# Fitting a minibinder to a rhodanese domain

The surface this minibinder covers is a mostly helical patch on a rhodanese domain protein from Eubacteriales. Methionine, leucine, phenylalanine, isoleucine and alanine offer nonpolar contact, while acidic side chains and arginines supply charge.

Target sequence: MNEFRNINVNELEDIMDKINLIDIREKDEYELKSLKYTKNIPMHELLENYDDYLNTDEEYYLICETGRRSFITAAELADAGYRVINVSGGTSGYLGEKLN

Starting binder, 65 residues: MSFKISEEEFNRLRRRLIYAASSEKVSEEQVDSAFEGLRELAKENGIPVEEVDRAREYVKEGMEQ

The two are predicted to dock like this:
């Protein structure tokens, strides 16, 4: 089964420091504006090397700018057997204050 | 003329296409055209087209995000 869930970025507010949240944007996007408690692994690096970054025993939330890149990446990783959740709305849709 | 590639090489091409298609500068028409080409390559090499069709659908759904 290769389904994955979607969750809006603003629903993460109370759990953001307790999950594996990966920002898949490019490094320069990440440095300009990014959520706290995130690890930056650009989409191309993640897609080419996911077995080096991810563990099938862990759950990973994927975020990008708007949800487009992370949706596509979540679908690919779910097909590869990983437990992933897409964060819809992305960094640009985040209404809170937990920014780097 | 059939072009022989391994399933591993094909999957690498599929992932690169997925990454390229994730760009906001790419239209749905360009996505459809690119994936149709990948689909033909899969058929020529005996690789199931279901993975190509599924990837195209994910990309197009992502474009609506």
């Amino acid at each position: 089964m290769n389904e994955f869930r979607n969750i809006n970025v603003n629903e993460l507010e109370d759990i953001m420091d307790k999950i594996n949240l990966i920002d898949i944007r490019e490094k320069d996007e990440y440095e300009l504006k990014s959520l706290k408690y995130t690890k930056n692994i650009p989409m191309h690096e993640l897609l080419e090397n996911y077995d080096d970054y991810l563990n099938t025993d862990e759950e990973y939330y994927l975020i990008c700018e708007t949800g487009r890149r992370s949706f596509i990446t979540a679908a690919e990783l779910a097909d590869a057997g990983y437990r992933v959740i897409n964060v819809s709305g992305g960094t640009s849709g985040y209404l809170g204050e937990k920014l780097n | 003329m059939s072009f022989k590639i391994s399933e591993e090489e094909f999957n690498r091409l599929r992932r690169r296409l997925i990454y390229a298609a994730s760009s906001e500068k790419v239209s749905e028409e360009q996505v459809d055209s690119a994936f149709e080409g990948l689909r033909e390559l899969a058929k020529e090499n005996g690789i199931p087209v279901e993975e190509v069709d599924r990837a195209r659908e994910y990309v197009k759904e992502g474009m609506e995000q």

All structures and changes in binding described here come from computation, not from experiment.

At the start, the binder's first helix lays R15, Y19 and S22 against the target's M43, H44 and L47, and pairs R14 with target E76. Its third helix and tail reach target R68, F71, A75 and D79. Each candidate makes a binder substitution in the parent, meaning the best design so far.

## Candidate 1: R54Y

Problem: What happens when tyrosine replaces this arginine in the third helix?

Solution: R54Y is predicted to bind far worse. R54 forms a salt bridge with target D79, which a neutral tyrosine cannot reproduce. That loss may be responsible, but the candidate cannot be placed reliably on the target, so its contacts are unknown. The parent stays.

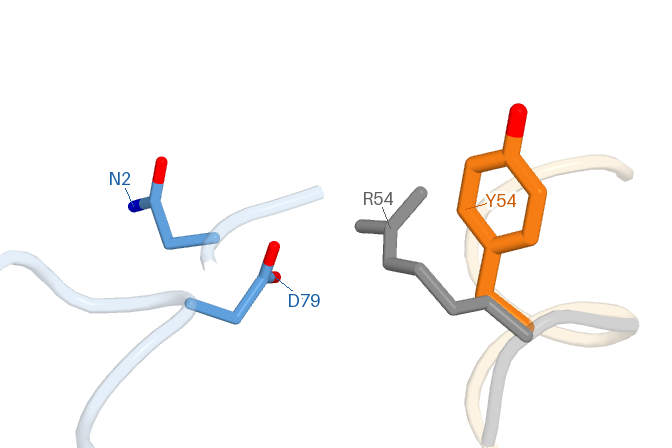
R54Y beside target N2 and D79, with the old side chain gray, the new one orange and target residues blue. In every panel, a dashed line is a polar contact in that particular model; some don't hold up in repeat predictions, and the text doesn't count them.

## Candidate 2: E8P

Problem: How does proline fare in place of glutamate early in the first helix?

Solution: E8P is a better predicted binder and becomes the parent. Neither residue makes lasting contact with the target, so contacts do not explain the gain. Proline restricts the backbone and might help define the start of the helix.

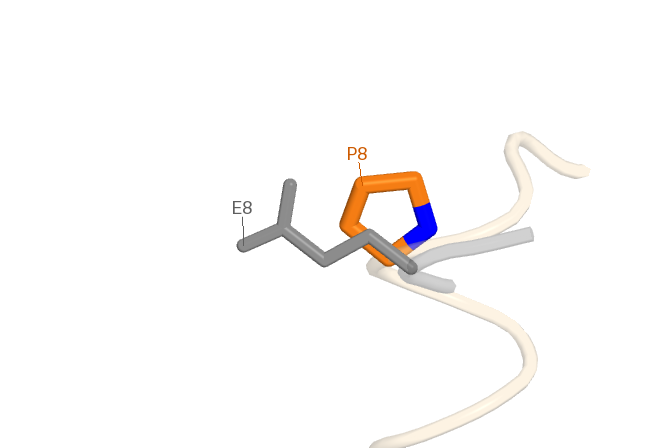
E8P, with no target residue close enough to draw.

## Candidate 3: E51R

Problem: What does reversing this charge in the third helix do?

Solution: E51R is predicted to stabilize the complex and is carried forward. The glutamate has no steady partner on the target, whereas the arginine grazes target E76 and D79. A positive charge plausibly suits these acidic neighbors in this parent, though the contact is faint.

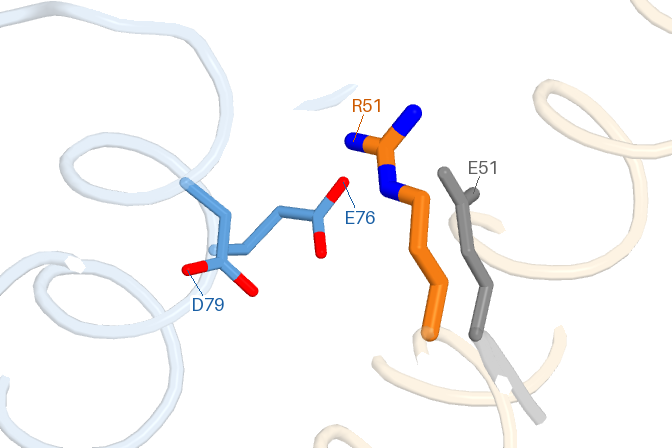
E51R with target E76 and D79.

## Candidate 4: V26E

Problem: What if a valine in the loop after the first helix becomes glutamate?

Solution: V26E is predicted to bind worse, so valine stays. Its light touch on target R68 disappears, and the glutamate finds no lasting contact despite its complementary charge. Binder A21 gains a backbone hydrogen bond to R68, which apparently does not compensate.

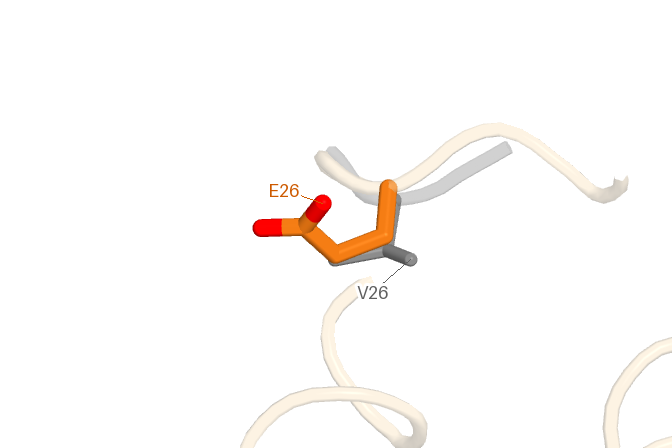
V26E, with no target residue in drawing range.

## Candidate 5: A21M

Problem: How does a longer nonpolar side chain fare late in the first helix?

Solution: Predicted binding improves, and A21M joins the parent. Alanine only brushes target R68, and methionine holds no steady contact with the target, leaving the improvement unexplained by contacts.

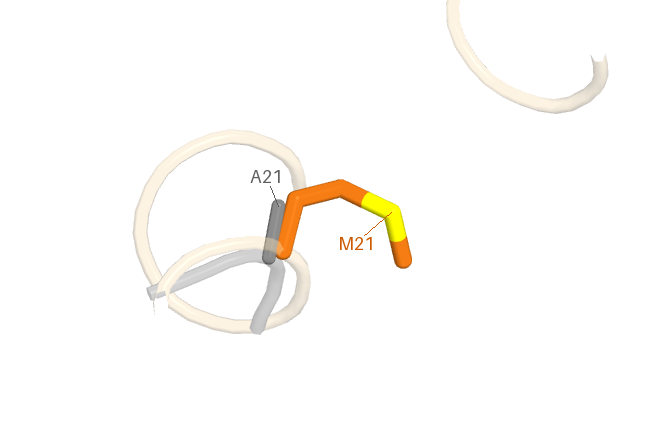
A21M, with no target residue near enough to show.

## Candidate 6: E57D

Problem: What comes of shortening an acidic side chain in the third helix?

Solution: E57D is predicted to bind about as well as the parent and is not kept. The charge is preserved, and neither version steadily engages the target.

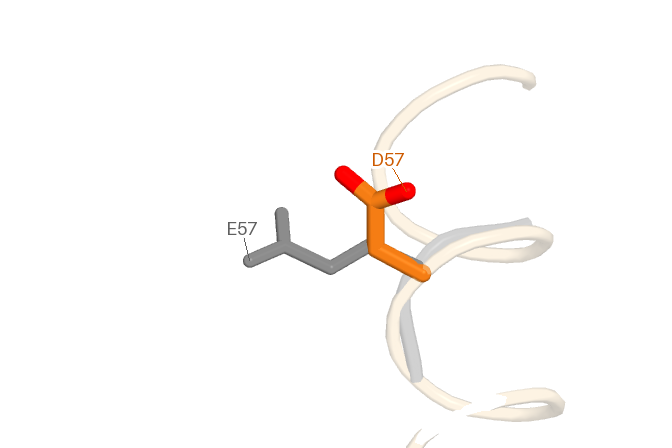
E57D, with no target residue close enough to draw.

## Candidate 7: V49T

Problem: What happens when threonine replaces a valine in the third helix?

Solution: Predicted binding is essentially unchanged, and V49 remains. Threonine has a similar branched shape with a hydroxyl replacing a methyl, and neither residue maintains contact with the target.

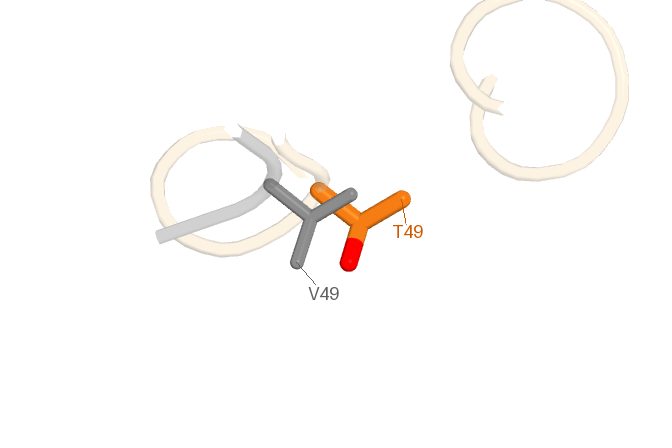
V49T, with no target residue in drawing range.

## Candidate 8: E24L

Problem: How does leucine fare in place of glutamate just after the first helix?

Solution: E24L is predicted to destabilize the complex greatly and is dropped. E24 rests against target R68, so leucine may remove a favorable attraction between charges. No dependable arrangement emerges for this candidate, which leaves the explanation tentative.

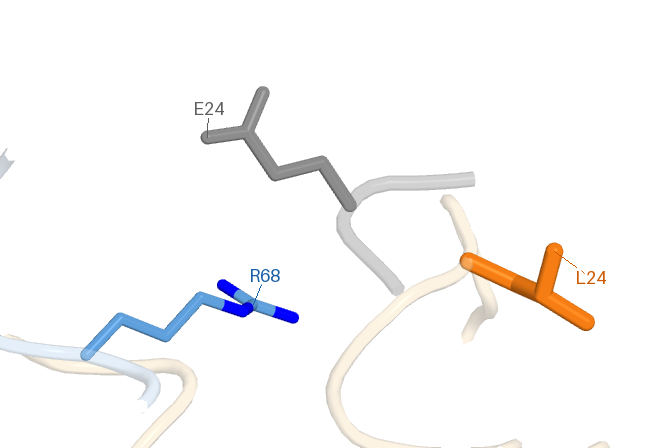
E24L with target R68, the candidate laid onto the parent's pose.

## Candidate 9: Y58A

Problem: What follows from trimming a tyrosine in the third helix to alanine?

Solution: Y58A is predicted to bind better and becomes the parent. Tyrosine sits against target A75, while alanine lightly meets F71, I72 and A75. Binder Q65 also gains contact with target G67. Removing the bulky ring may let the helix settle more comfortably on this nonpolar stretch.

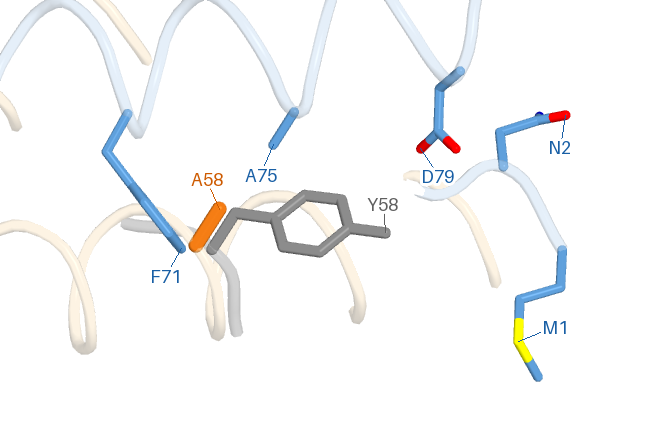
Y58A with target M1, N2, F71, A75 and D79.

## Candidate 10: E24L

Problem: What does this loop substitution do in a parent carrying A58?

Solution: E24L is again a poorer predicted binder, so glutamate stays. Both side chains only skim target R68 here. Elsewhere, binder R16 gains contact with target E48, while binder Q65 loses target G67. Both tests are consistent with a preference for negative charge near R68.

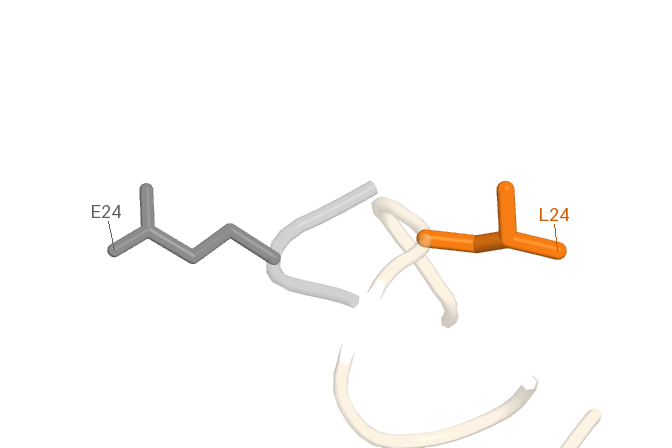
E24L, the old binder laid onto the new pose, with no target residue close enough to draw.

## Candidate 11: R54Y

Problem: How does tyrosine at this third-helix position fare in the current parent?

Solution: This time R54Y leaves predicted binding about the same, and arginine is retained. The salt bridge to target D79 goes, but tyrosine lies against target M1, A75 and D79 and hydrogen bonds to the backbone of N2, which may compensate. Nearby Y58A could have made room for the ring, although other substitutions have also accumulated since the first test.

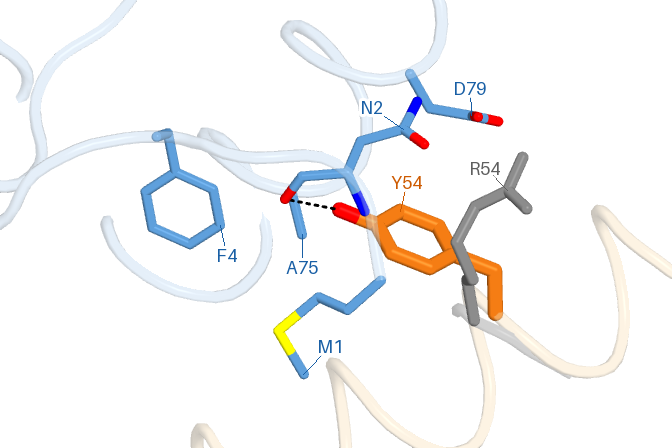
R54Y with target M1, N2, F4, A75 and D79.

## Candidate 12: E40A

Problem: What if a glutamate in the second helix becomes alanine?

Solution: E40A makes no appreciable difference to predicted binding, and the parent stands. Neither residue has a persistent target contact, so this charge seems to matter little to the interface.

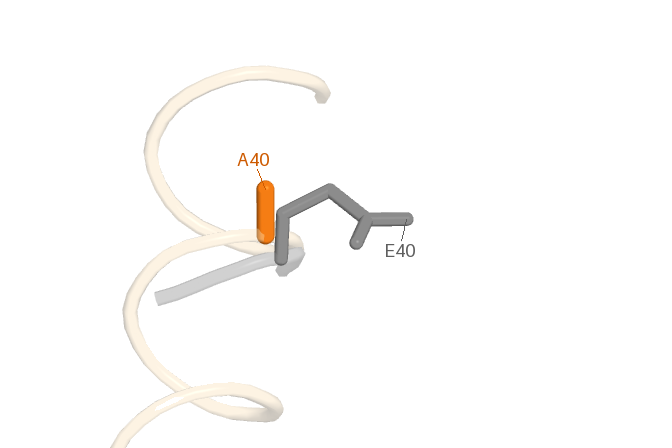
E40A, with no target residue near enough to show.

## Candidate 13: E7Y

Problem: What does an aromatic ring do early in the first helix?

Solution: E7Y is an about equal predicted binder and is not adopted. Like the glutamate it replaces, tyrosine finds no steady partner on the target.

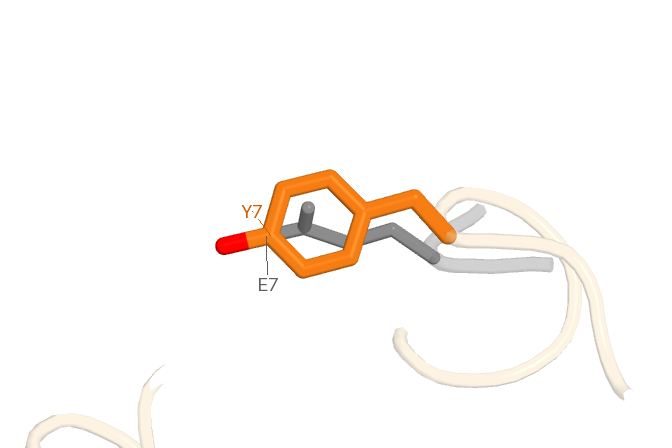
E7Y, with no target residue in drawing range.

## Candidate 14: R51E

Problem: What happens when this third-helix arginine returns to glutamate?

Solution: The complex is predicted to be about as stable as before, and R51 stays. In this parent the arginine forms a salt bridge with target E76, whereas glutamate makes no lasting contact. The bridge therefore looks dispensable, and the earlier benefit of E51R may depend on the surrounding sequence.

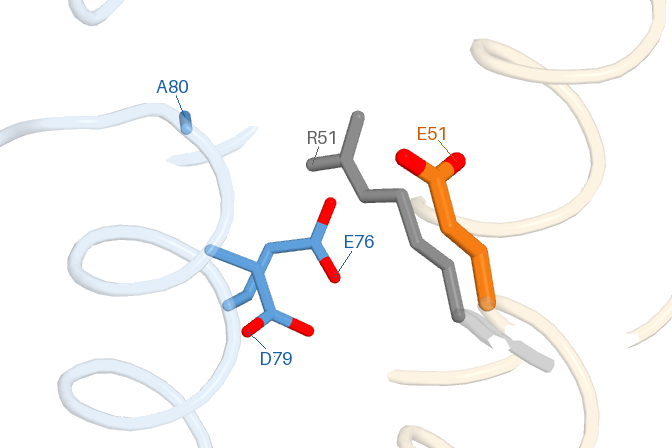
R51E with target E76, D79 and A80.

## Candidate 15: S22T

Problem: How does an extra methyl group fare at the end of the first helix?

Solution: S22T is predicted to bind worse and is set aside. Threonine keeps serine's contact with target M43 and adds a backbone hydrogen bond to target R68, but binder Q65 loses target G67. The branched side chain may shift the fit at a cost greater than the new bond repays.

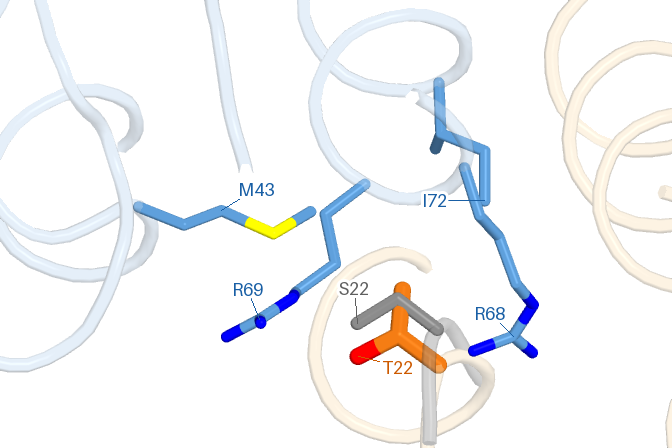
S22T with target M43, R68, R69 and I72.

## Candidate 16: I18K

Problem: What comes of exchanging isoleucine for lysine in the first helix?

Solution: I18K is predicted to destabilize the complex, so isoleucine remains. I18 leans on target E76. Lysine forms a salt bridge with E76, contacts both it and target I72, and hydrogen bonds to the I72 backbone. However, binder R51 loses its bridge to E76, binder R15 leaves target Y50, and binder R54 loses its close packing against target D79. Lysine may compete for an acid already well supplied with partners, unsettling the wider interface.

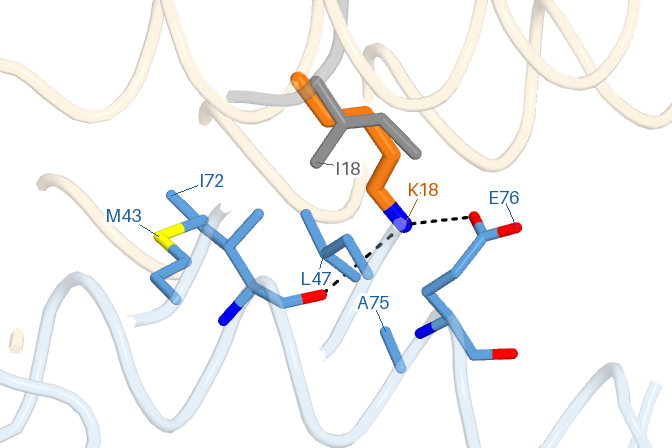
I18K with target M43, L47, I72, A75 and E76.

## The resulting design: E8P, A21M, E51R and Y58A

The best design is candidate 9, which carries these four substitutions. It is predicted to bind far better than the start, and its interface is modelled with confidence.

Final sequence: MSFKISEPEFNRLRRRLIYAMSSEKVSEEQVDSAFEGLRELAKENGIPVERVDRAREAVKEGMEQ

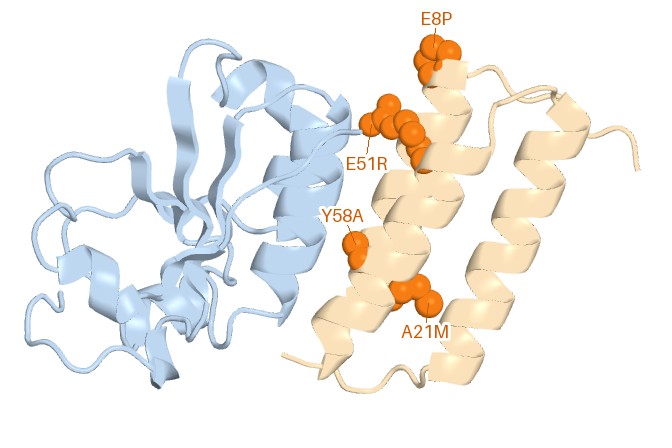
The whole final complex, with the target pale blue, the binder pale orange, and the side chains changed by E8P, A21M, E51R and Y58A as orange spheres.

## What this target wants from a binder

The predictions favor arginines facing the target's acids: binder R14 and R51 pair with E76, R16 with E48, and R54 with D79. In the final design, glutamate at 51 or tyrosine at 54 does about as well, so not every bridge is essential.

Close packing carries the rest of the modelled interface. Binder R15 lies against target L47, Y50 and E76 and hydrogen bonds to the L47 backbone. Binder I18 meets E76, Y19 covers M43 and H44, and S22 touches M43. Farther along the binder, V59 meets target I72, E61 meets F71, and Q65 reaches G67 and R68.

Among the binder positions tested, the predictions favor a small alanine at 58, nonpolar isoleucine at 18, compact serine at 22 and acidic glutamate at 24. They also favor P8 and M21, without steady target contacts to explain why. They disfavor lysine at 18, threonine at 22, leucine at 24 and glutamate at 26. Each of these can create a new contact while lowering predicted binding, so any added interaction needs weighing against what the interface gives up.